# Editing a minibinder against a bacterial attachment protein

The target is a bacterial attachment protein.

Target sequence: MLSHNALVVVADGHQAILFRNVAPQGIELSELERLGPKHLQDESQGKQPEETTPKDEDEATFAKQLAERLNRMALQNKIEHLVIIADPSTLGTMRKHYHKVLEQKLVRELSKTLTSASATDIAAALS

Starting binder sequence: QSYLDNLEEYDEDTAEYAFKLLAEDPEASPEDRRFARSILDAKIPLEEMRRLWREYRAARRAAQ

Here is the predicted structure of the unmutated complex.
């Protein structure tokens, strides 16, 4: 059972889509925003890749920055319950960077790549 | 920057993390970022962090 207002983050190494469960009971996901590397670079002190970095380093940087954004949201009391859906590599990197305040909000991790899925399909995966 | 609104409730690890976030926040004022870095560099006890933050916030409100 997913709580009303739960934050559902669907990510891969290049993007994240944030949803809110707007259903009072059950699951109905409303998209809040989509984040790419440029969106998260502002939150990491303006660090800019000057050259094309290896793909794995870019994806690890994105996963770290995404985790740090979620940590900030947790400290701001914007997260009561959190679900993260991402491929194993992205999840593994994010876990290294969760602060304990965020970990306390995490109710589920789902190891799947669903960044191209519809909100309906994502909701079905969480059922 | 609301992530420091709960400073009185944080343990030392969480307080340090919150100041690191403020020091690195591109949307924060240069003054706030400098203050946060000074707190981290001073390596002071949690109660001193709380006191200095209260004083800093009061001074900033008075200057507005």
């Amino acid at each position: 059972m997913l709580s009303h207002n739960a934050l559902v983050v669907v990510a891969d190494g290049h993007q994240a889509i944030l949803f809110r469960n707007v259903a009072p009971q059950g699951i109905e996901l409303s998209e809040l925003e989509r984040l790419g590397p440029k969106h998260l670079q502002d939150e990491s002190q303006g660090k800019q890749p000057e050259e094309t970095t290896p793909k794995d380093e870019d994806e690890a940087t994105f996963a770290k920055q995404l985790a740090e954004r979620l940590n900030r949201m947790a400290l701001q009391n914007k997260i009561e319950h959190l679900v993260i859906i991402a491929d194993p590599s992205t999840l593994g990197t994010m876990r290294k960077h969760y602060h304990k305040v965020l970990e306390q909000k995490l109710v589920r991790e789902l190891s799947k790549t669903l960044t191209s899925a519809s909100a309906t399909d994502i909701a079905a995966a969480l059922s | 920057q609301s992530y420091l609104d709960n400073l009185e409730e944080y343990d030392e690890d969480t307080a340090e993390y919150a100041f690191k976030l403020l020091a690195e926040d591109p949307e924060a004022s240069p003054e706030d970022r400098r203050f946060a870095r000074s707190i981290l560099d001073a390596k002071i006890p949690l109660e001193e962090m709380r006191r200095l933050w209260r004083e800093y916030r009061a001074a900033r409100r008075a200057a507005q």

All structures and binding outcomes here are computed predictions rather than measurements.

## Candidate 1: Y3F and Y17P

Binder loop residue Y3 rests against target L75 and Q76. Y17, in the binder's second helix, hydrogen-bonds to target N71 and touches L75 and H99. Which way do Y3F and Y17P shift predicted affinity?

Result: Downward, so the starting sequence remains the working design. No reliable bound arrangement emerges. Proline removes the ring and hydroxyl at position 17 and probably distorts the helix, although Y3F may also contribute.

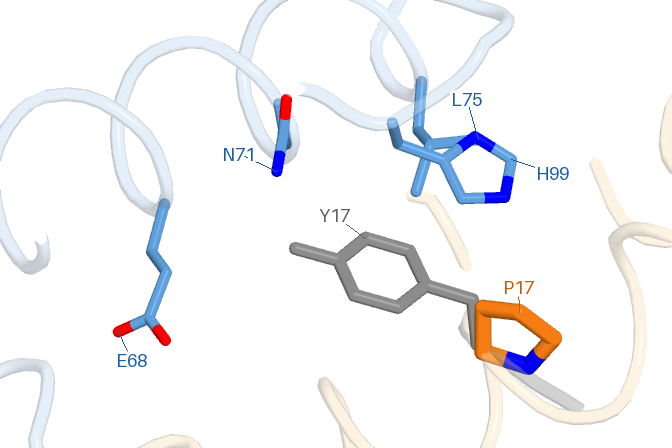
Y17P is overlaid on the earlier pose near target E68, N71, L75 and H99, with the old side chain gray, the new one orange and target residues blue. Here and below, any dashes link polar atoms that lie close in one sampled model; the text counts only contacts that most of the models share.

## Candidate 2: D11Q and P26N

In the binder's loops, D11 forms a salt bridge with target K100, and P26 grazes target D42. Do D11Q and P26N compromise predicted binding?

Result: No, the candidate roughly matches the working design, which is kept. Its placement is uncertain. Glutamine cannot form a salt bridge, so that interaction may be dispensable, unless P26N offsets its loss.

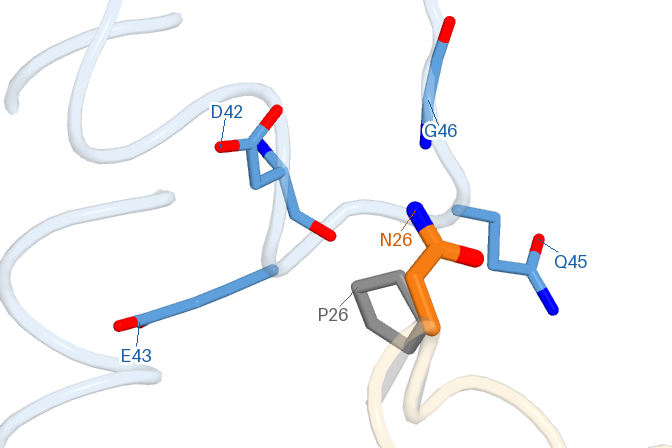
P26N is overlaid on the earlier pose near target D42, E43, Q45 and G46.

## Candidate 3: D11Y and P26K

Tyrosine replaces the binder aspartate paired with target K100, and lysine replaces the proline beside target D42. Are D11Y and P26K expected to increase affinity?

Result: No; a decrease is expected, and the binder has no dependable position. Candidate 2 tolerates losing the same charge, so the bulky ring or the added lysine is a likelier cause than the missing salt bridge alone.

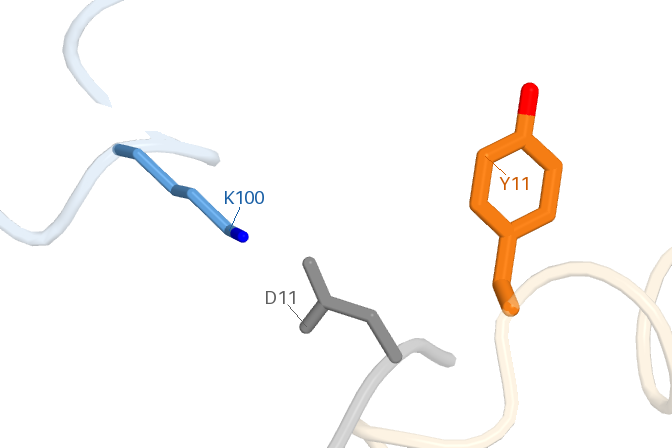
D11Y is overlaid on the earlier pose beside target K100.

## Candidate 4: L4Y and T14D

Binder loop residue L4 has no lasting target contact, while T14, in the second helix, lies against target H99 and V101. In which direction do L4Y and T14D move modelled affinity?

Result: Downward. The new contacts cannot be assigned. A charged aspartate may be costly beside nonpolar target V101, but its effect cannot be separated from that of L4Y.

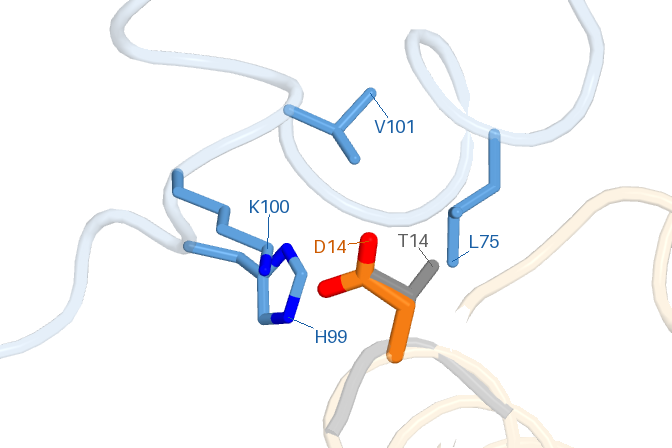
T14D is overlaid on the earlier pose near target L75, H99, K100 and V101.

## Candidate 5: T14R and E24V

Along the binder's second helix, T14 meets target H99 and V101, and E24 brushes target Q45. Are T14R and E24V predicted to compromise binding?

Result: Yes, and the bound geometry is unclear. Candidates with either charge at position 14 now fare worse, which suggests a preference for a neutral side chain. Valine at position 24 could also destabilize the helix.

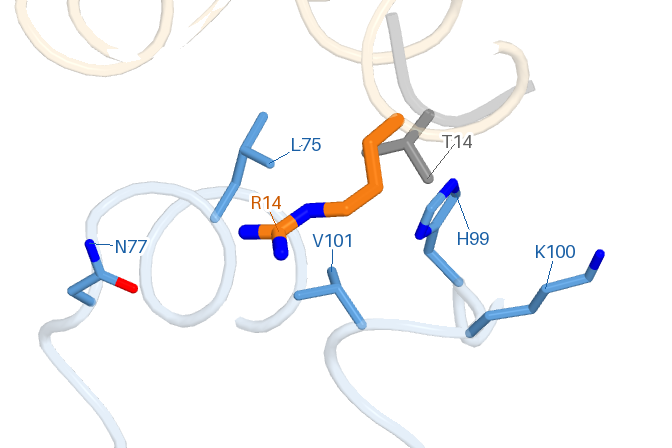
T14R is shown with target L75, N77, H99, K100 and V101.

## Candidate 6: Y3W and D13W

Binder Y3 leans on target L75 and Q76, and D13, in the second helix, hydrogen-bonds to target H99. Is affinity expected to rise with Y3W and D13W?

Result: No; it is expected to fall. With no trustworthy pose, the cause is open. Tryptophan cannot accept a hydrogen bond as aspartate does, and its double ring may fit poorly at either site.

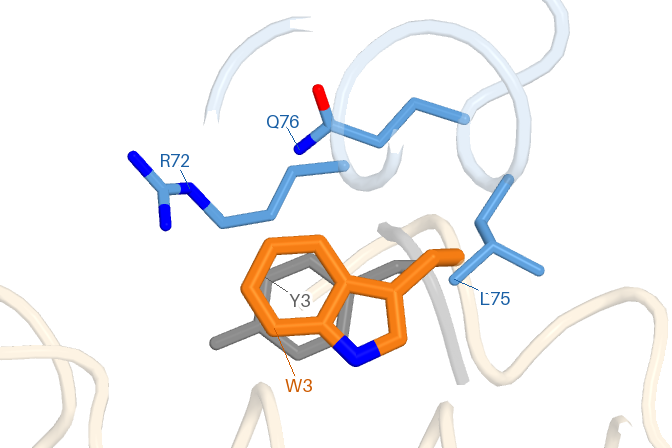
Y3W is shown with target R72, L75 and Q76.

## Candidate 7: Y17E and E24D

Binder Y17 spans target N71, L75 and H99, hydrogen-bonding to N71, whereas binder E24 only skims target Q45. Which way do Y17E and E24D shift computed affinity?

Result: Downward, with no settled placement. E24D is a modest edit at a marginal contact, so the likelier cost is trading an aromatic ring for a charge next to hydrophobic target L75.

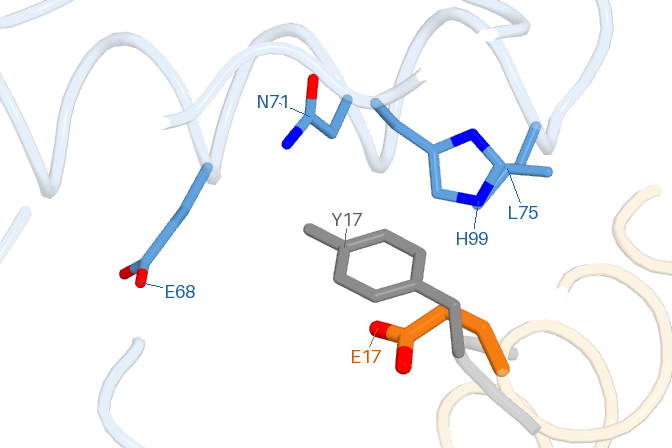
Y17E is shown with target E68, N71, L75 and H99.

## Candidate 8: Y3T and D11R

Binder Y3 covers target L75 and Q76, and binder D11 pairs with target K100. Do Y3T and D11R weaken predicted binding?

Result: Yes, they weaken it. The contacts are unresolved, but both edits have plausible costs: threonine offers less surface than tyrosine, and arginine may repel target K100.

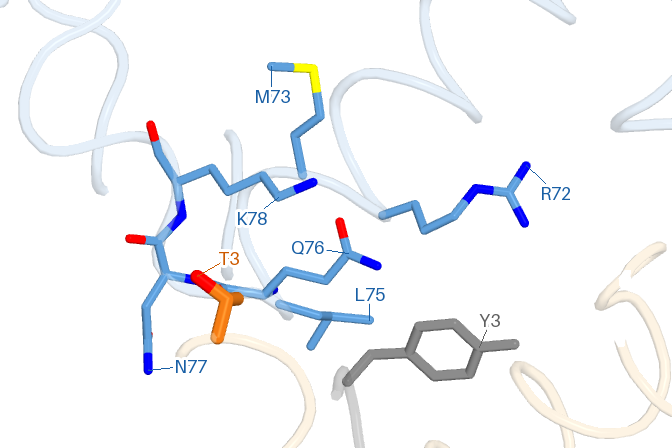
Y3T is overlaid on the earlier pose near target R72, M73, L75, Q76, N77 and K78.

## Candidate 9: Y10I, D11S and R37N

Binder loop residue Y10 lightly touches target L75, and its neighbor D11 bridges to target K100. R37, in the binder's third helix, has no stable target partner. Are Y10I, D11S and R37N expected to increase affinity?

Result: No; a decrease is expected, and the working design is still the starting sequence. No clear pose explains the drop. Losing the ring near target L75 may matter, but any of the edits could contribute.

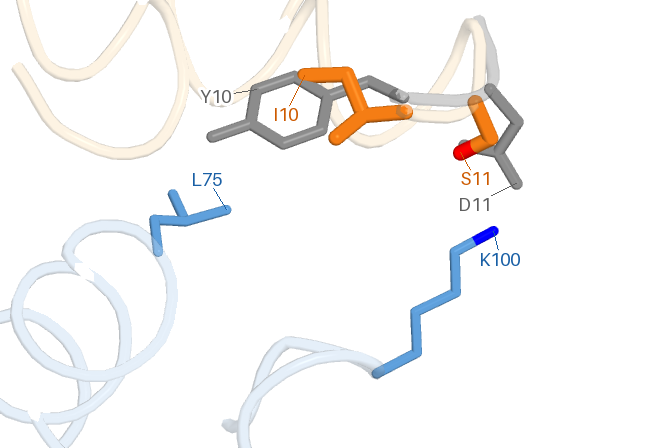
D11S and Y10I are overlaid on the earlier pose near target L75 and K100.

## Candidate 10: E9Q and T14Q

E9, in the binder's first helix, makes no persistent target contact, while binder T14 sits against target H99 and V101. In which direction do E9Q and T14Q move predicted affinity?

Result: Upward, and both edits enter the working design. The binder shifts, and its Q14 hydrogen-bonds to target N77 and the L75 backbone while touching L75 and V101. Binder Y17 gains contact with target R72 and V101, though binder Y3 leaves target L75 and Q76, and the salt bridge to K100 breaks.

Glutamine's neutral amide plausibly suits these polar partners. Binder Q9 has no regular partner, but an indirect contribution remains possible.

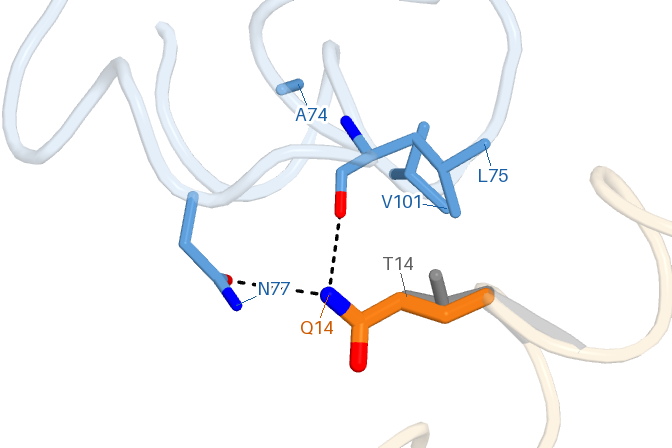
T14Q is shown near target A74, L75, N77 and V101, with the old binder overlaid on the new pose.

## Candidate 11: S2N and E12L

Neither S2, in the binder's opening loop, nor E12, in its second helix, consistently reaches the target. Do S2N and E12L compromise predicted binding relative to the new working design?

Result: Yes, severely, and the candidate is set aside. It cannot be placed reliably, and contacts do not explain the loss. Replacing a presumably exposed glutamate with leucine might disturb the binder's fold or charge balance.

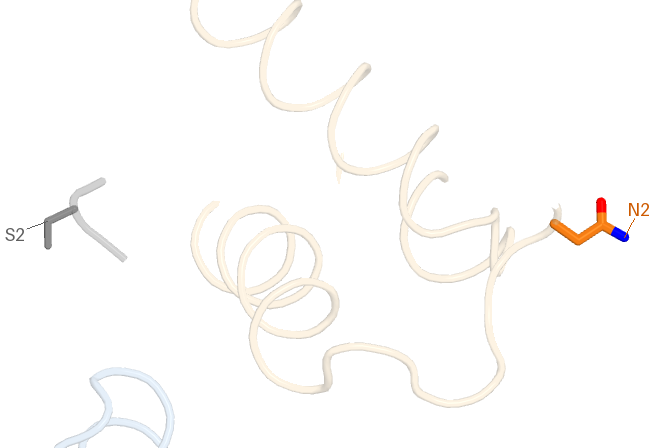
S2N is overlaid on the earlier pose, with no target residue close enough to draw.

## Candidate 12: S2N, Q14T and L21V

Binder S2 lacks a steady partner, while Q14 hydrogen-bonds to target N77 and the L75 backbone and touches L75 and V101. L21, in the binder's second helix, now only grazes target R72 and L75. Are S2N, Q14T and L21V expected to raise affinity?

Result: Yes, a large increase is expected, and all three edits join E9Q in the working design. The pose shifts again. Binder N2 lies against target Q76 and hydrogen-bonds to it, T14 returns to target H99, and V21 nestles against target R72 and L75. Binder Y3 gains target R72, L75 and Q76, while Y17 releases target R72 and V101.

Compact valine may let the helix and opening loop settle together, though no edit can be credited alone. The presence of S2N here suggests that E12L is the larger problem in candidate 11.

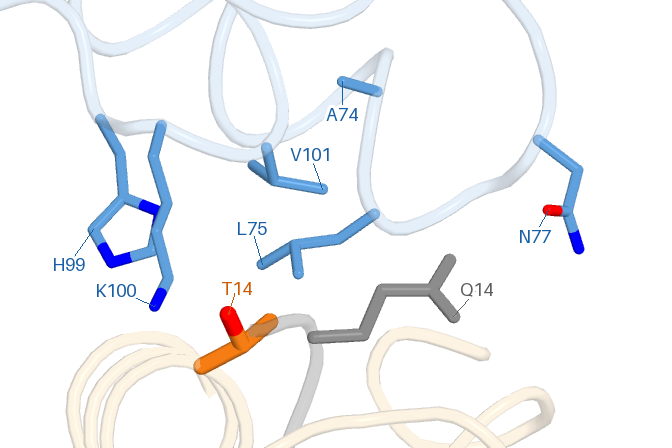
Q14T is shown with target A74, L75, N77, H99, K100 and V101.

## Candidate 13: N6Q and V21Y

N6, in the binder's first helix, hydrogen-bonds to target N77, and binder V21 fits against target R72 and L75. Which way do N6Q and V21Y shift modelled affinity?

Result: Sharply downward. Binder Q6 still bonds to target N77, while Y21 contacts target N71, R72 and L75 and hydrogen-bonds to the E68 backbone. Binder N2 moves its hydrogen bond to the backbone of target Q76, and binder D13 loses touch with target K100. The contacts alone do not explain so large a drop; the bigger side chains may strain the fit.

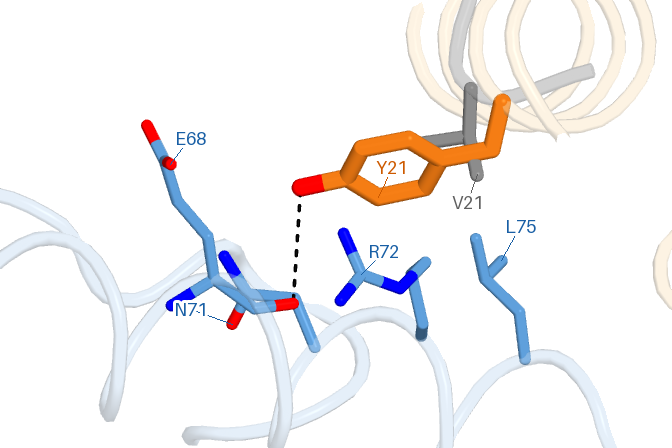
V21Y is shown with target E68, N71, R72 and L75.

## Candidate 14: Y3F and D11N

In the working design, Y3 lies across target R72, L75 and Q76, and D11 again forms its salt bridge with target K100. Are Y3F and D11N predicted to compromise binding?

Result: Yes. Binder F3 keeps target L75 and Q76 but loses R72, and binder N11 has no stable contact. Binder N2 lets go of target Q76, N6 switches its hydrogen bond from target N77 to the L75 backbone, and binder Q9 bonds to N77 instead. Removing the hydroxyl, the charge or both may loosen this network.

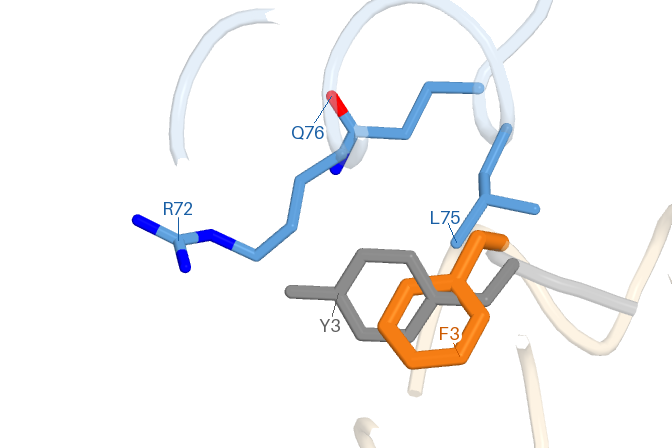
Y3F is shown with target R72, L75 and Q76.

## Candidate 15: S38A and R57Q

S38, in the binder's third helix, and R57, in its fourth, make no sustained target contact. Are S38A and R57Q expected to increase affinity?

Result: Yes, an increase is expected, and both edits are carried forward. Neither new residue engages the target consistently, so contacts offer no explanation. Alanine favors helices more than serine does and may steady the fold, while removing a positive charge could also help.

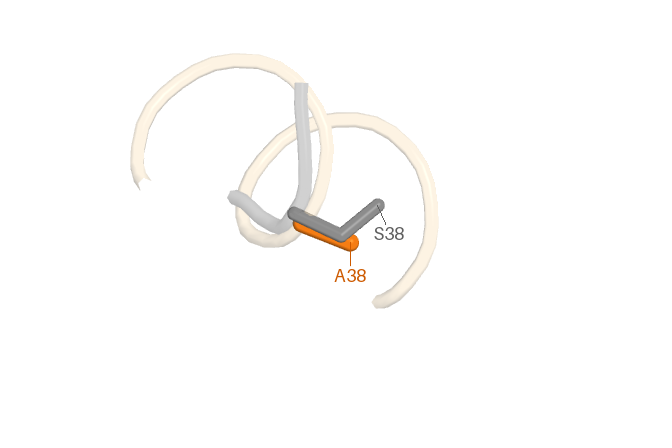
S38A is shown with no target residue close enough to draw.

## Candidate 16: Y3S, T14Y and Y17T

Binder Y3 contacts target R72, L75 and Q76, and T14 meets target H99. Binder Y17 hydrogen-bonds to target N71 and also touches L75 and H99. In which direction do Y3S, T14Y and Y17T move predicted affinity?

Result: Steeply downward, with no credible bound arrangement. Stripping two aromatic rings from around target L75 probably removes much of the interface, and a new ring at position 14 does not appear to compensate.

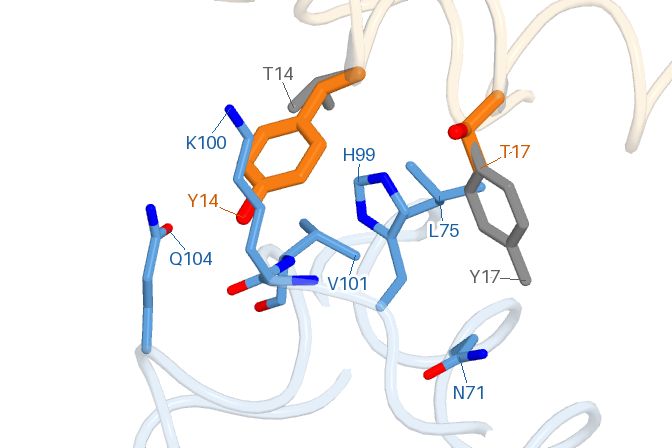
T14Y and Y17T are overlaid on the earlier pose near target N71, L75, H99, K100, V101 and Q104.

## Candidate 17: N6R and Q57R

Binder N6 hydrogen-bonds to target N77, while Q57, in the fourth helix, has no regular target partner. Do N6R and Q57R compromise computed binding?

Result: Yes, so the working design stands. Binder R6 bonds to both target N77 and the L75 backbone, so lost contacts do not account for the drop. Added positive charge or the cost of ordering a long side chain may be responsible. Q57R also undoes part of candidate 15.

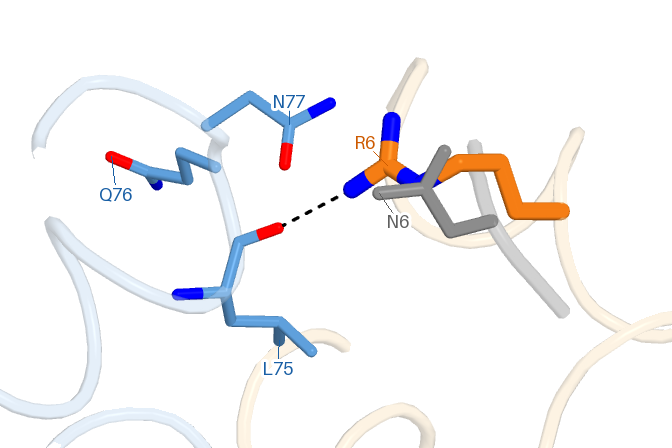
N6R is shown with target L75, Q76 and N77.

## The final design

Candidate 15 is the best overall and is predicted to bind far better than the start, with a confidently modelled interface. It carries S2N, E9Q, L21V, S38A and R57Q.

Final binder sequence: QNYLDNLEQYDEDTAEYAFKVLAEDPEASPEDRRFARAILDAKIPLEEMRRLWREYQAARRAAQ

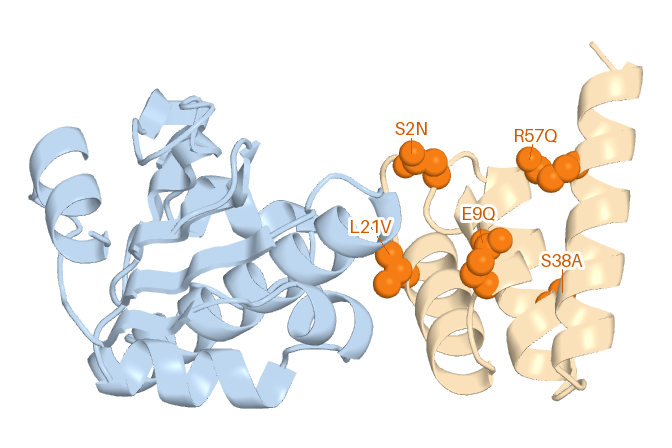
The final complex shows the target in pale blue, the binder in pale orange and side chains that differ from the start as orange spheres.

## What this target wants from a binder

The predictions favor surrounding target L75 with aromatic and small nonpolar side chains, here binder Y3, Y10, Y17, A18 and V21. Tyrosine is favored at position 3, which also meets target R72 and Q76, and at position 17, which hydrogen-bonds to target N71 and touches H99. Compact valine appears to suit position 21, and neutral, polar threonine or glutamine suits position 14.

Around this core, the favored design uses short polar residues: N2 against target Q76, N6 bonded to target N77, D13 bonded to target H99, and D11 paired with target K100, although that salt bridge seems dispensable in some settings. Edits away from the interface can also help.

The predictions disfavor candidates that replace binder Y3 or Y17, put a charge at position 14, enlarge positions 6 or 21, or place leucine at position 12. Because every candidate combines edits, each of these preferences remains an inference.